Antibody variants against an archaeal MarR family regulator

The starting design was an antibody Fv modelled against a mostly helical surface of an archaeal MarR family transcriptional regulator, whose sequence here may cover just one domain.

Target sequence: MRISKEKKDKISEQILAYLYSINPKPAFTAHIAREIARDEEFVKKLLMKLKKKGLVTQIKKNPQGIDYSRRIRWKLSSQAYKIYKQNQ

Starting design: VH: EVQLQESGPGLAKPSQTLSLTCSVTGSSITEESWNWIRKFPGNKLEYMGYIDDDGNIGYNPSLKSQISITRDTSKNHYYLQLNSVTTEDTATYYCAREDEQYDYFDVWGTGTTVTVSS VL: DIVLTQSPASLPVSLGQRATISCRASKSVILLLMNQLHWYQQKPGQPPKPLIYLASKLESGVPARFSGSGSGTDFTLNIHPVEEEDAATYYCQHGGSDDYTFGGGTKLEIK

Computed backbone of the complex, before any changes:
């Protein structure tokens, strides 16, 4: 795959903008990928990197503690939402 | 626990190709981003390029015609090749990991000095 | 292509005083909501050592007398109180979207 760091960062900013626009509603990885017209596995990888940066949150397991890895939902972290709103 | 160590020739002649190896222990080079940086005798630092977790590369535009960065994931090594060196390429060469969480160079090798002279 | 301009190039300072080092970027360094501006310390014969990341966050093991501030294009590294071991060259660095640059460095000397 020949996607530059610059392009990955631009796509990551599109992901953040989308999650901001629907906040506080979380979105499934598949929904985010369709909205920005990108491959779901690629978007999931970017979302994992954004989570590592503290910018997005995975929606936690159900009350039984079971991991929903196949149906992961995402939203902006509280910190990212605040920063994004301040930069508007 | 993550350690990086550069190795190279120490001395090169003008017009030769400079080849350096970064040996990485304590982390897989298929994670994070792996970089080359050099320091010139005047204490200026120059970013040279990276190879990331996916194997994608990016180069400093000023070096684009000379530089190649590759990796060997089975040895957990990554490499710098600099073609057609001149005395201006005399520097201490560092390999460094860019932390993916915070995007700074969090682990550096000890450096290897290369002198280019006739 | 972002240019980082550090000042001063040389900074003599007395023990116990405040050292203030400036880094100015030719364009905003904000990417993914964060100031992509970092500070490193380098002593002779050693590799650079990270001090401050994302403009203001202190690297593990770095004393609290180091602090960073600023946003967008204007950044400051402060050392207070300056101690003997702080004699070194300090670099700011920006990295993002294939545009990695270092400032020219500031040599801190104890008077």
């Amino acid at each position: 795959m020949r996607i530059s760091k610059e392009k990955k960062d631009k796509i990551s900013e599109q992901i953040l903008a989308y999650l901001y626009s629907i906040n506080p509603k979380p979105a499934f990885t598949a929904h985010i990928a369709r909205e920005i017209a990108r491959d779901e596995e690629f978007v999931k990888k970017l979302l994992m990197k954004l989570k590592k940066k503290g910018l997005v949150t995975q929606i936690k397991k159900n009350p039984q503690g079971i991991d929903y890895s196949r149906r992961i939902r995402w939203k902006l972290s509280s910190q990212a939402y605040k920063i994004y709103k301040q930069n508007q | 626990e993550v350690q990086l160590q550069e190795s190279g020739p120490g001395l090169a002649k003008p017009s030769q190709t400079l080849s350096l190896t970064c040996s990485v222990t304590g982390s897989s080079i298929t994670e994070e981003s792996w970089n080359w940086i050099r320091k010139f005798p005047g204490n200026k630092l120059e970013y040279m390029g990276y190879i990331d977790d996916d194997g994608n590369i990016g180069y400093n535009p000023s070096l684009k015609s000379q530089i190649s960065i590759t990796r060997d994931t089975s040895k957990n090594h990554y490499y710098l090749q600099l073609n057609s060196v001149t005395t201006e390429d005399t520097a201490t060469y560092y390999c460094a990991r860019e932390d993916e969480q915070y995007d700074y160079f969090d682990v550096w090798g000890t450096g290897t000095t290369v002198t280019v002279s006739s | 292509d972002i240019v980082l301009t550090q000042s001063p190039a040389s900074l003599p300072v007395s023990l116990g005083q405040r050292a203030t080092i400036s880094c100015r970027a030719s364009k905003s360094v904000i990417l993914l909501l964060m100031n992509q501006l970092h500070w490193y310390q380098q002593k002779p014969g050693q590799p650079p050592k990270p001090l401050i990341y994302l403009a203001s966050k202190l690297e593990s093991g770095v004393p609290a007398r180091f602090s960073g501030s600023g946003s967008g294009t204007d950044f400051t590294l402060n050392i207070h109180p300056v101690e003997e071991e702080d004699a070194a060259t300090y670099y700011c660095q920006h990295g993002g979207s294939d545009d990695y640059t270092f400032g020219g460095g500031t040599k801190l000397e104890i008077k």

All structures and binding effects described here were computed, not measured. Residues are numbered sequentially along each chain, without an antibody numbering scheme.

The heavy chain met the target largely through charge, with E32, D52, D53, D54, E100 and D103 facing the target lysines K8, K45, K49, K52 and K53. The light chain supplied a greasier surface, laying CDR-L1 residues L31, L32 and L33 against the target's helices. Heavy-chain Y50 and light-chain Y100 both rested on target K5.

1. The first variant combined heavy-chain N56D + light-chain G96I. N56, in CDR-H2, had hydrogen-bonded to the backbone of target I3, while G96, in CDR-L3, had grazed target D9. The pair was computed to be favorable and became the baseline. D56 formed a salt bridge with target K8, I96 found no lasting partner, and light-chain S97 lost its hydrogen bonds to target D9. The gain could have come from the new side chain at 56 or from a less flexible CDR-L3, since neither swap was tested alone.

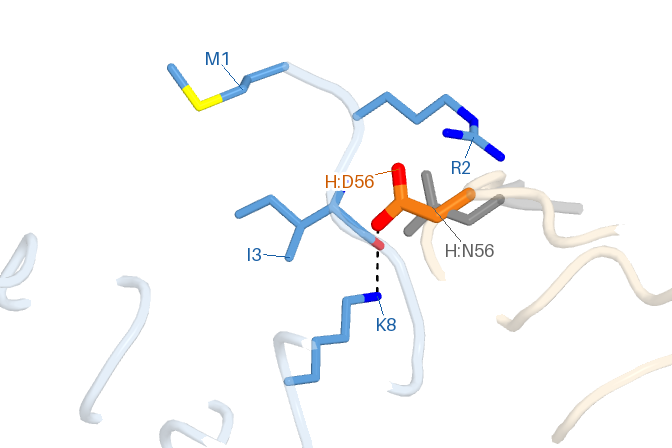
Heavy-chain N56D near target M1, R2, I3 and K8, with the old side chain in gray, the new one in orange and target residues in blue. The close-ups each come from a single predicted structure, whose polar contacts are dashed; the description keeps to bonds found in a majority of the models.

2. Light-chain S97K replaced a CDR-L3 serine that lay against target E6. The computed effect was neutral, and the baseline stayed. The lysine also lay against E6, without forming a salt bridge, while heavy-chain E100 lost its bridge to target K49. Merely placing opposite charges near each other was apparently not enough.

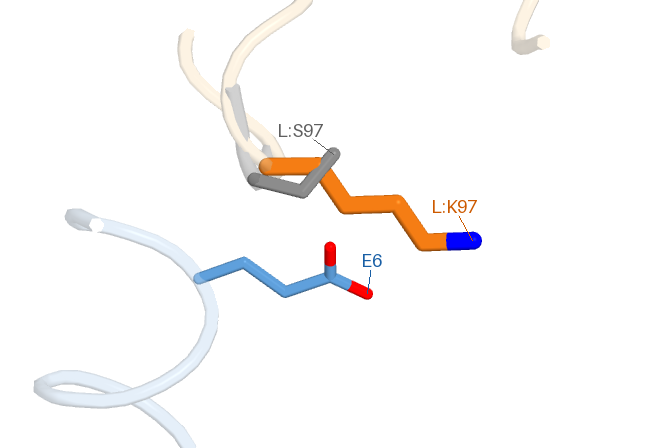
Light-chain S97K beside target E6.

3. Heavy-chain D54E lengthened a CDR-H2 acid that paired with target K8 and K45. This was computed to make little difference and was not kept. Glutamate made the same salt bridges, probably because the flexible lysines could accommodate an extra methylene.

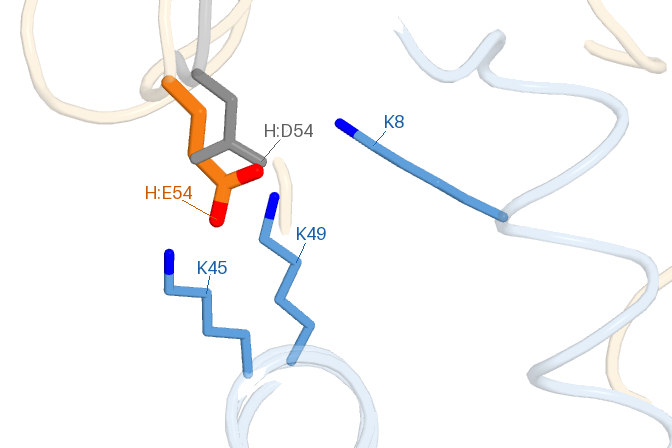
Heavy-chain D54E with target K8, K45 and K49.

4. Heavy-chain E100D + Q101A shortened neighboring CDR-H3 residues. E100 had bridged to target K49 and hydrogen-bonded through its backbone to target K53, while Q101 had leaned on target K52 and bonded to its backbone. The variant was computed to be unfavorable and was dropped. D100 paired with K52 instead, and heavy-chain E32 lost its own bridge to that lysine. A101 still touched K52 and took over the backbone bond to K53. Shorter reach may have served this lysine cluster less well, though the cost could not be assigned to either swap.

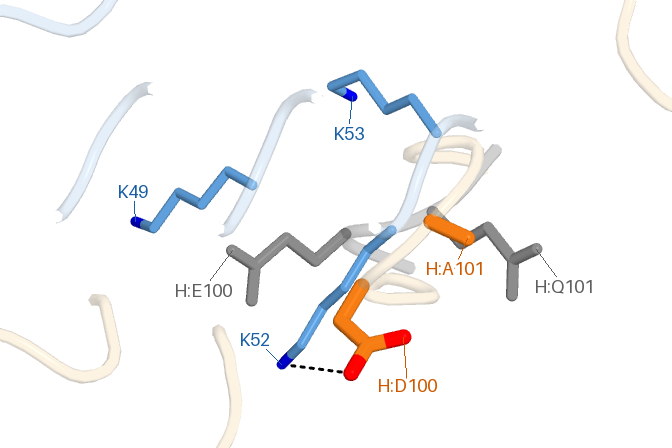
Heavy-chain E100D + Q101A with target K49, K52 and K53.

5. Next came heavy-chain Y50D + D52Y + Q101R. In CDR-H2, Y50 had packed against target K5 and bonded to its backbone, and D52 had paired with target K8. Q101 had held target K52. Computed to be strongly unfavorable, the set was discarded. D50 made no stable contact, Y52 and R101 only brushed the target, and the bridges from heavy-chain E32 to K52 and heavy-chain D54 to K8 also disappeared. A new backbone bond from light-chain G95 to K5 did not compensate. Losing the ring at 50, removing the acid at 52 and putting arginine among lysines could each have contributed.

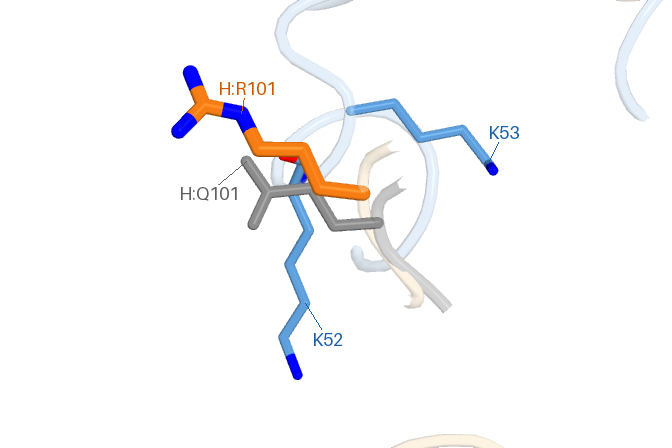
Heavy-chain Q101R beside target K52 and K53.

6. Heavy-chain D56L exchanged the aspartate paired with target K8 for a hydrophobic residue. The computed outcome was about even, so D56 remained. Leucine settled against target R2 and S4, and light-chain S97 regained a hydrogen bond to target D9, while light-chain D98 and Y100 lost contacts with target K5. These changes seemed to cancel, suggesting that a salt bridge from position 56 was replaceable.

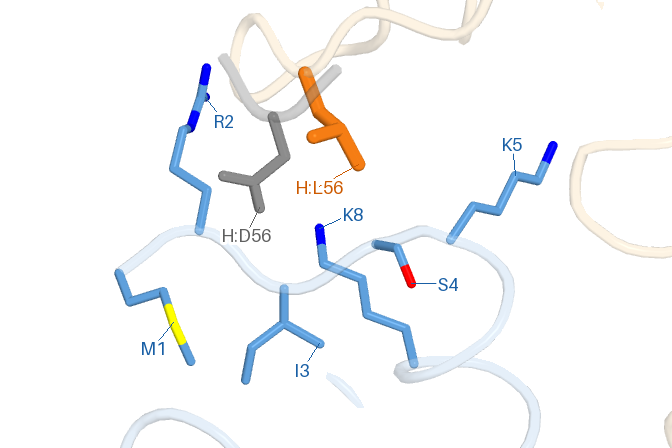
Heavy-chain D56L with target M1 through K5 and K8.

7. Heavy-chain I57W enlarged a CDR-H2 residue that had only just reached target R2. This swap was computed to be favorable and joined the baseline. W57 packed against R2 and hydrogen-bonded to it through its own backbone, and neighboring D56 came to rest on R2 too. A broad indole is a good surface for arginine to lie on, and it probably helped secure the target's N-terminal loop.

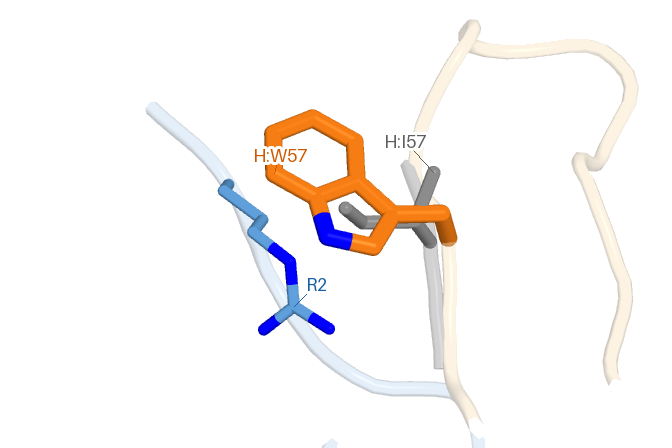
Heavy-chain I57W beside target R2.

8. Heavy-chain I29V + E100D changed a CDR-H1 residue with no persistent target contact, along with the glutamate that now bridged target K49 and K52. The pair was computed to be neutral and was not adopted. V29 stayed out of the interface, and D100 gave up K49 but kept the K52 bridge and the backbone bond to target K53. The shorter acid thus seemed tolerable, which pointed to Q101A, or its combination with E100D, as the difficulty in variant 4.

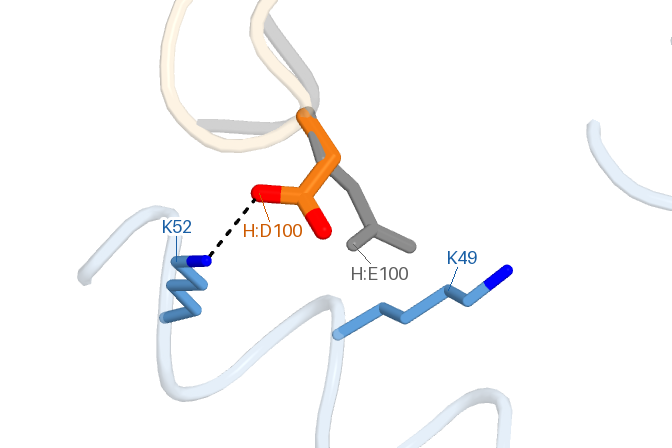
Heavy-chain E100D with target K49 and K52.

9. Heavy-chain Y50L + light-chain Y100L replaced the tyrosines that packed around target K5 and hydrogen-bonded to it. The change was computed to be unfavorable, and the tyrosines stayed. Neither leucine held on to the target. Light-chain G95 gained a backbone bond to K5, but heavy-chain D54, D56 and E100 all lost contacts. Leucine presumably lacked the reach, flat face and hydroxyl that suited this lysine, though each tyrosine's share was unresolved.

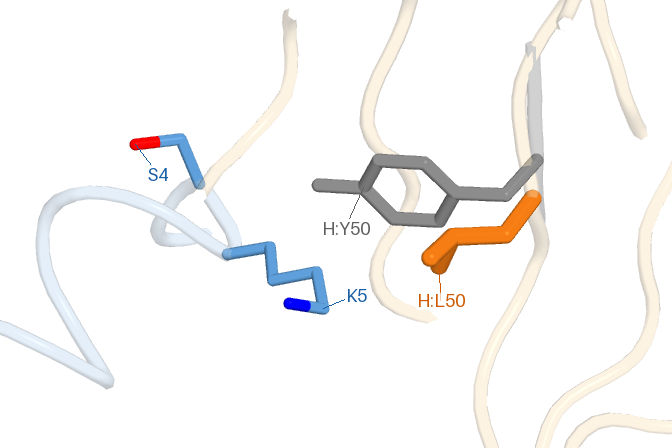
Heavy-chain Y50L with target S4 and K5.

10. Light-chain L32A trimmed the CDR-L1 leucine that sat among target S12, E13, L50 and K53, its backbone bonded to E13. On its own, this swap was computed to be strongly unfavorable, and it was rejected. The complex could no longer be modelled reliably, so there were no new contacts to interpret. The leucine likely acted as an anchor, filling a space between helices that a methyl group could not.

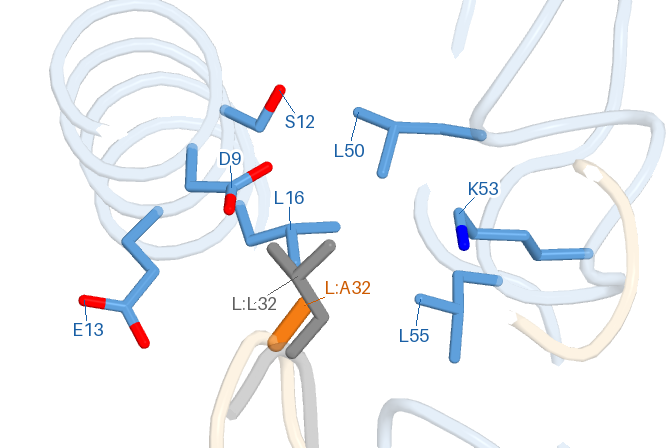
Light-chain L32A with target S12, E13, L50, K53 and their neighbors.

11. Heavy-chain D53N + D103Y neutralized a CDR-H2 acid paired with target K49 and a CDR-H3 acid paired with target K53. The result was computed to be unfavorable, leaving the baseline unchanged. N53 hydrogen-bonded to K49, and Y103 spread across target K5, D9 and K53, bonding to D9 and K53. Heavy-chain D56 and E100 lost some packing. The neutral contacts, although extensive, apparently did not repay the lost charge pairing.

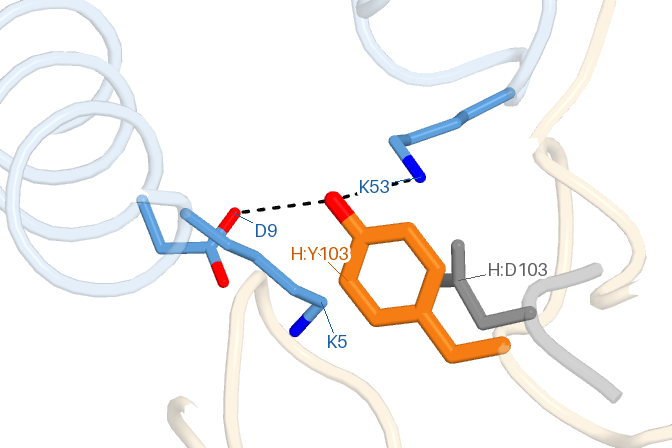
Heavy-chain D103Y with target K5, D9 and K53.

12. Heavy-chain E32A + heavy-chain D103F + light-chain L32Y altered the acids paired with target K52 and K53, respectively, and the leucine lodged by target S12 and E13. Together they were computed to be strongly unfavorable and were set aside. Heavy-chain A32 lost contact, and F103 lay against K53 with no charge to offer. Light-chain Y32 kept the leucine's contacts, extended to target L16 and L55, and hydrogen-bonded to target D9. Touching more of the target therefore did not rescue the variant. The missing acids, a crowded tyrosine or both may have been responsible.

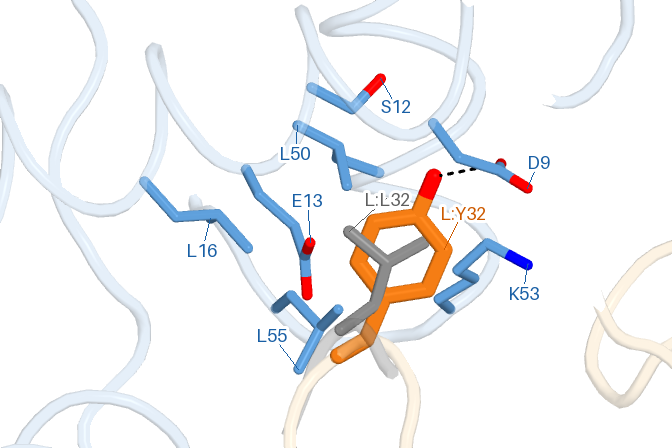
Light-chain L32Y with target D9, S12, E13, L16, L50, K53 and L55.

13. In light-chain L33D + D98S, the original leucine had occupied a hydrophobic patch of target L16, A80, I83 and Y84. D98, in CDR-L3, had touched target K5 and bonded to the backbone of target E6, close to that residue's negative charge. This variant was computed to be strongly unfavorable and was not retained. No dependable binding arrangement emerged. A carboxylate in the hydrophobic patch was the likelier cause, outweighing any relief of repulsion at E6, but the swaps were not separated.

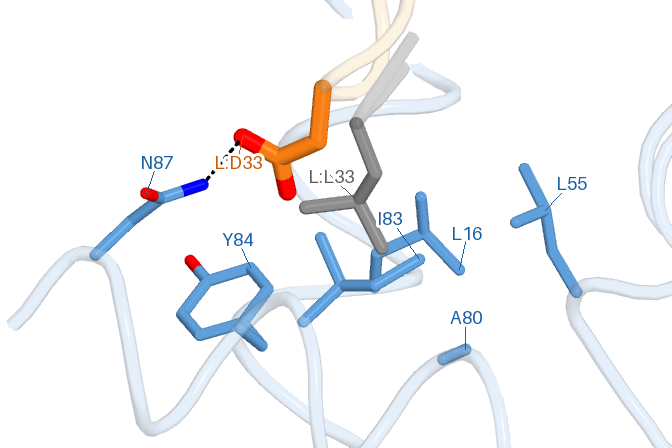
Light-chain L33D with target L16, L55, A80, I83, Y84 and N87.

14. Heavy-chain D54T + heavy-chain E98D + light-chain L32K changed the acid bridging target K8 and K45, a CDR-H3 residue skimming target K5, and the leucine between the target's helices. The combination was computed to be strongly unfavorable, so the baseline held. T54 lost the salt bridges, and heavy-chain D98 remained peripheral. Light-chain K32 kept much of the packing and paired with target D9, but its charge lay near target K53. That repulsion and the lost CDR-H2 acid were both plausible costs.

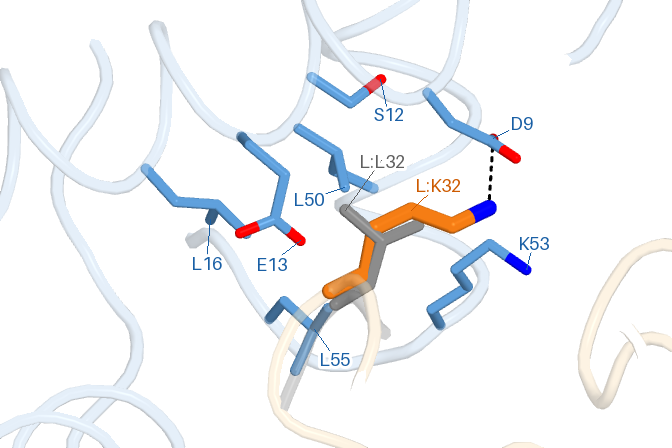
Light-chain L32K with target D9, S12, E13, K53 and nearby leucines.

15. Heavy-chain F105L + light-chain I30F + light-chain S97G involved CDR-H3, CDR-L1 and CDR-L3. Neither F105 nor I30 had consistently touched the target, whereas S97 had rested on target E6 and, in this baseline, hydrogen-bonded to target D9. The variant was computed to be favorable and was carried forward. F30 reached target N87, L105 stayed off the target, and G97 made only glancing contact. Elsewhere in the light chain, L33 gained target L55 and G95 made a backbone bond to target K5, while L32 lost its packing on target L50 and K53. A wider CDR-L1 footprint or a resettled CDR-L3 may have helped, but no single swap could be credited.

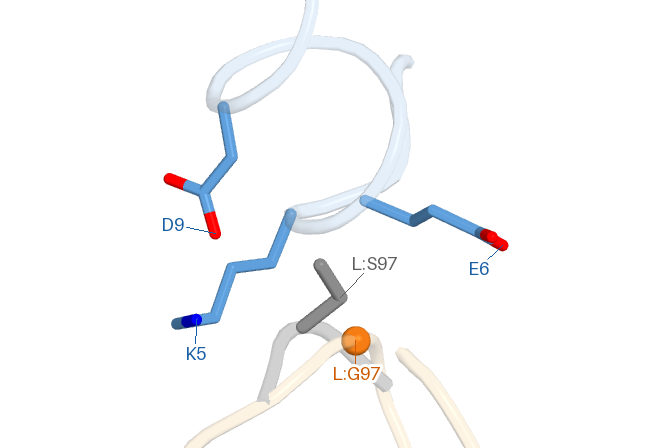
Light-chain S97G with target K5, E6 and D9.

The best design was variant 15, computed to be far more favorable than the start and modelled with a confident interface. It carried heavy-chain N56D + I57W + F105L and light-chain I30F + G96I + S97G.

Final design: VH: EVQLQESGPGLAKPSQTLSLTCSVTGSSITEESWNWIRKFPGNKLEYMGYIDDDGDWGYNPSLKSQISITRDTSKNHYYLQLNSVTTEDTATYYCAREDEQYDYLDVWGTGTTVTVSS VL: DIVLTQSPASLPVSLGQRATISCRASKSVFLLLMNQLHWYQQKPGQPPKPLIYLASKLESGVPARFSGSGSGTDFTLNIHPVEEEDAATYYCQHGIGDDYTFGGGTKLEIK

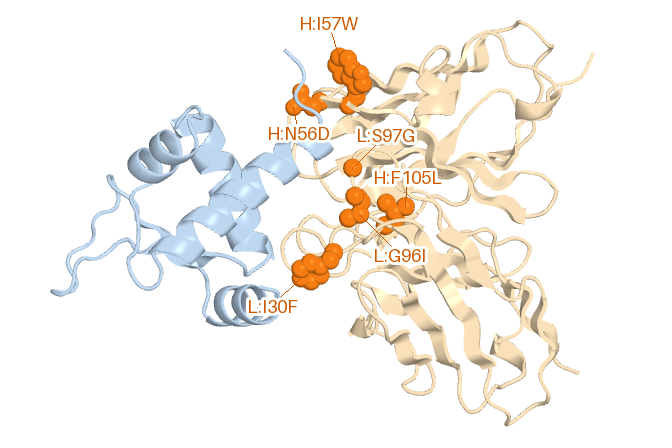
The final complex, with the target in pale blue, the binder in pale orange and side chains that differ from the start as orange spheres.

Overall, the predictions favored a binder that offered acids to the target's lysines and leucines to its helical surface. The acids lay at heavy-chain 52, 53, 54, 100 and 103. Either aspartate or glutamate appeared acceptable at 54 and 100, and position 56 also tolerated leucine. Light-chain L32 and L33 were the apparent hydrophobic anchors, with the most direct evidence for L32. Aromatic side chains suited the target's N-terminal region: tyrosines at heavy-chain 50 and light-chain 100 around target K5, and tryptophan at heavy-chain 57 against target R2, the only gain traced to a single swap. Light-chain F30 may have added useful packing at the edge.

The predictions argued against shrinking light-chain L32 and, on the evidence of combined swaps, against charging either anchor, enlarging L32, replacing the tyrosines around target K5 or neutralizing the main heavy-chain acids. Extra contacts did not improve predicted binding when they came at the expense of these features.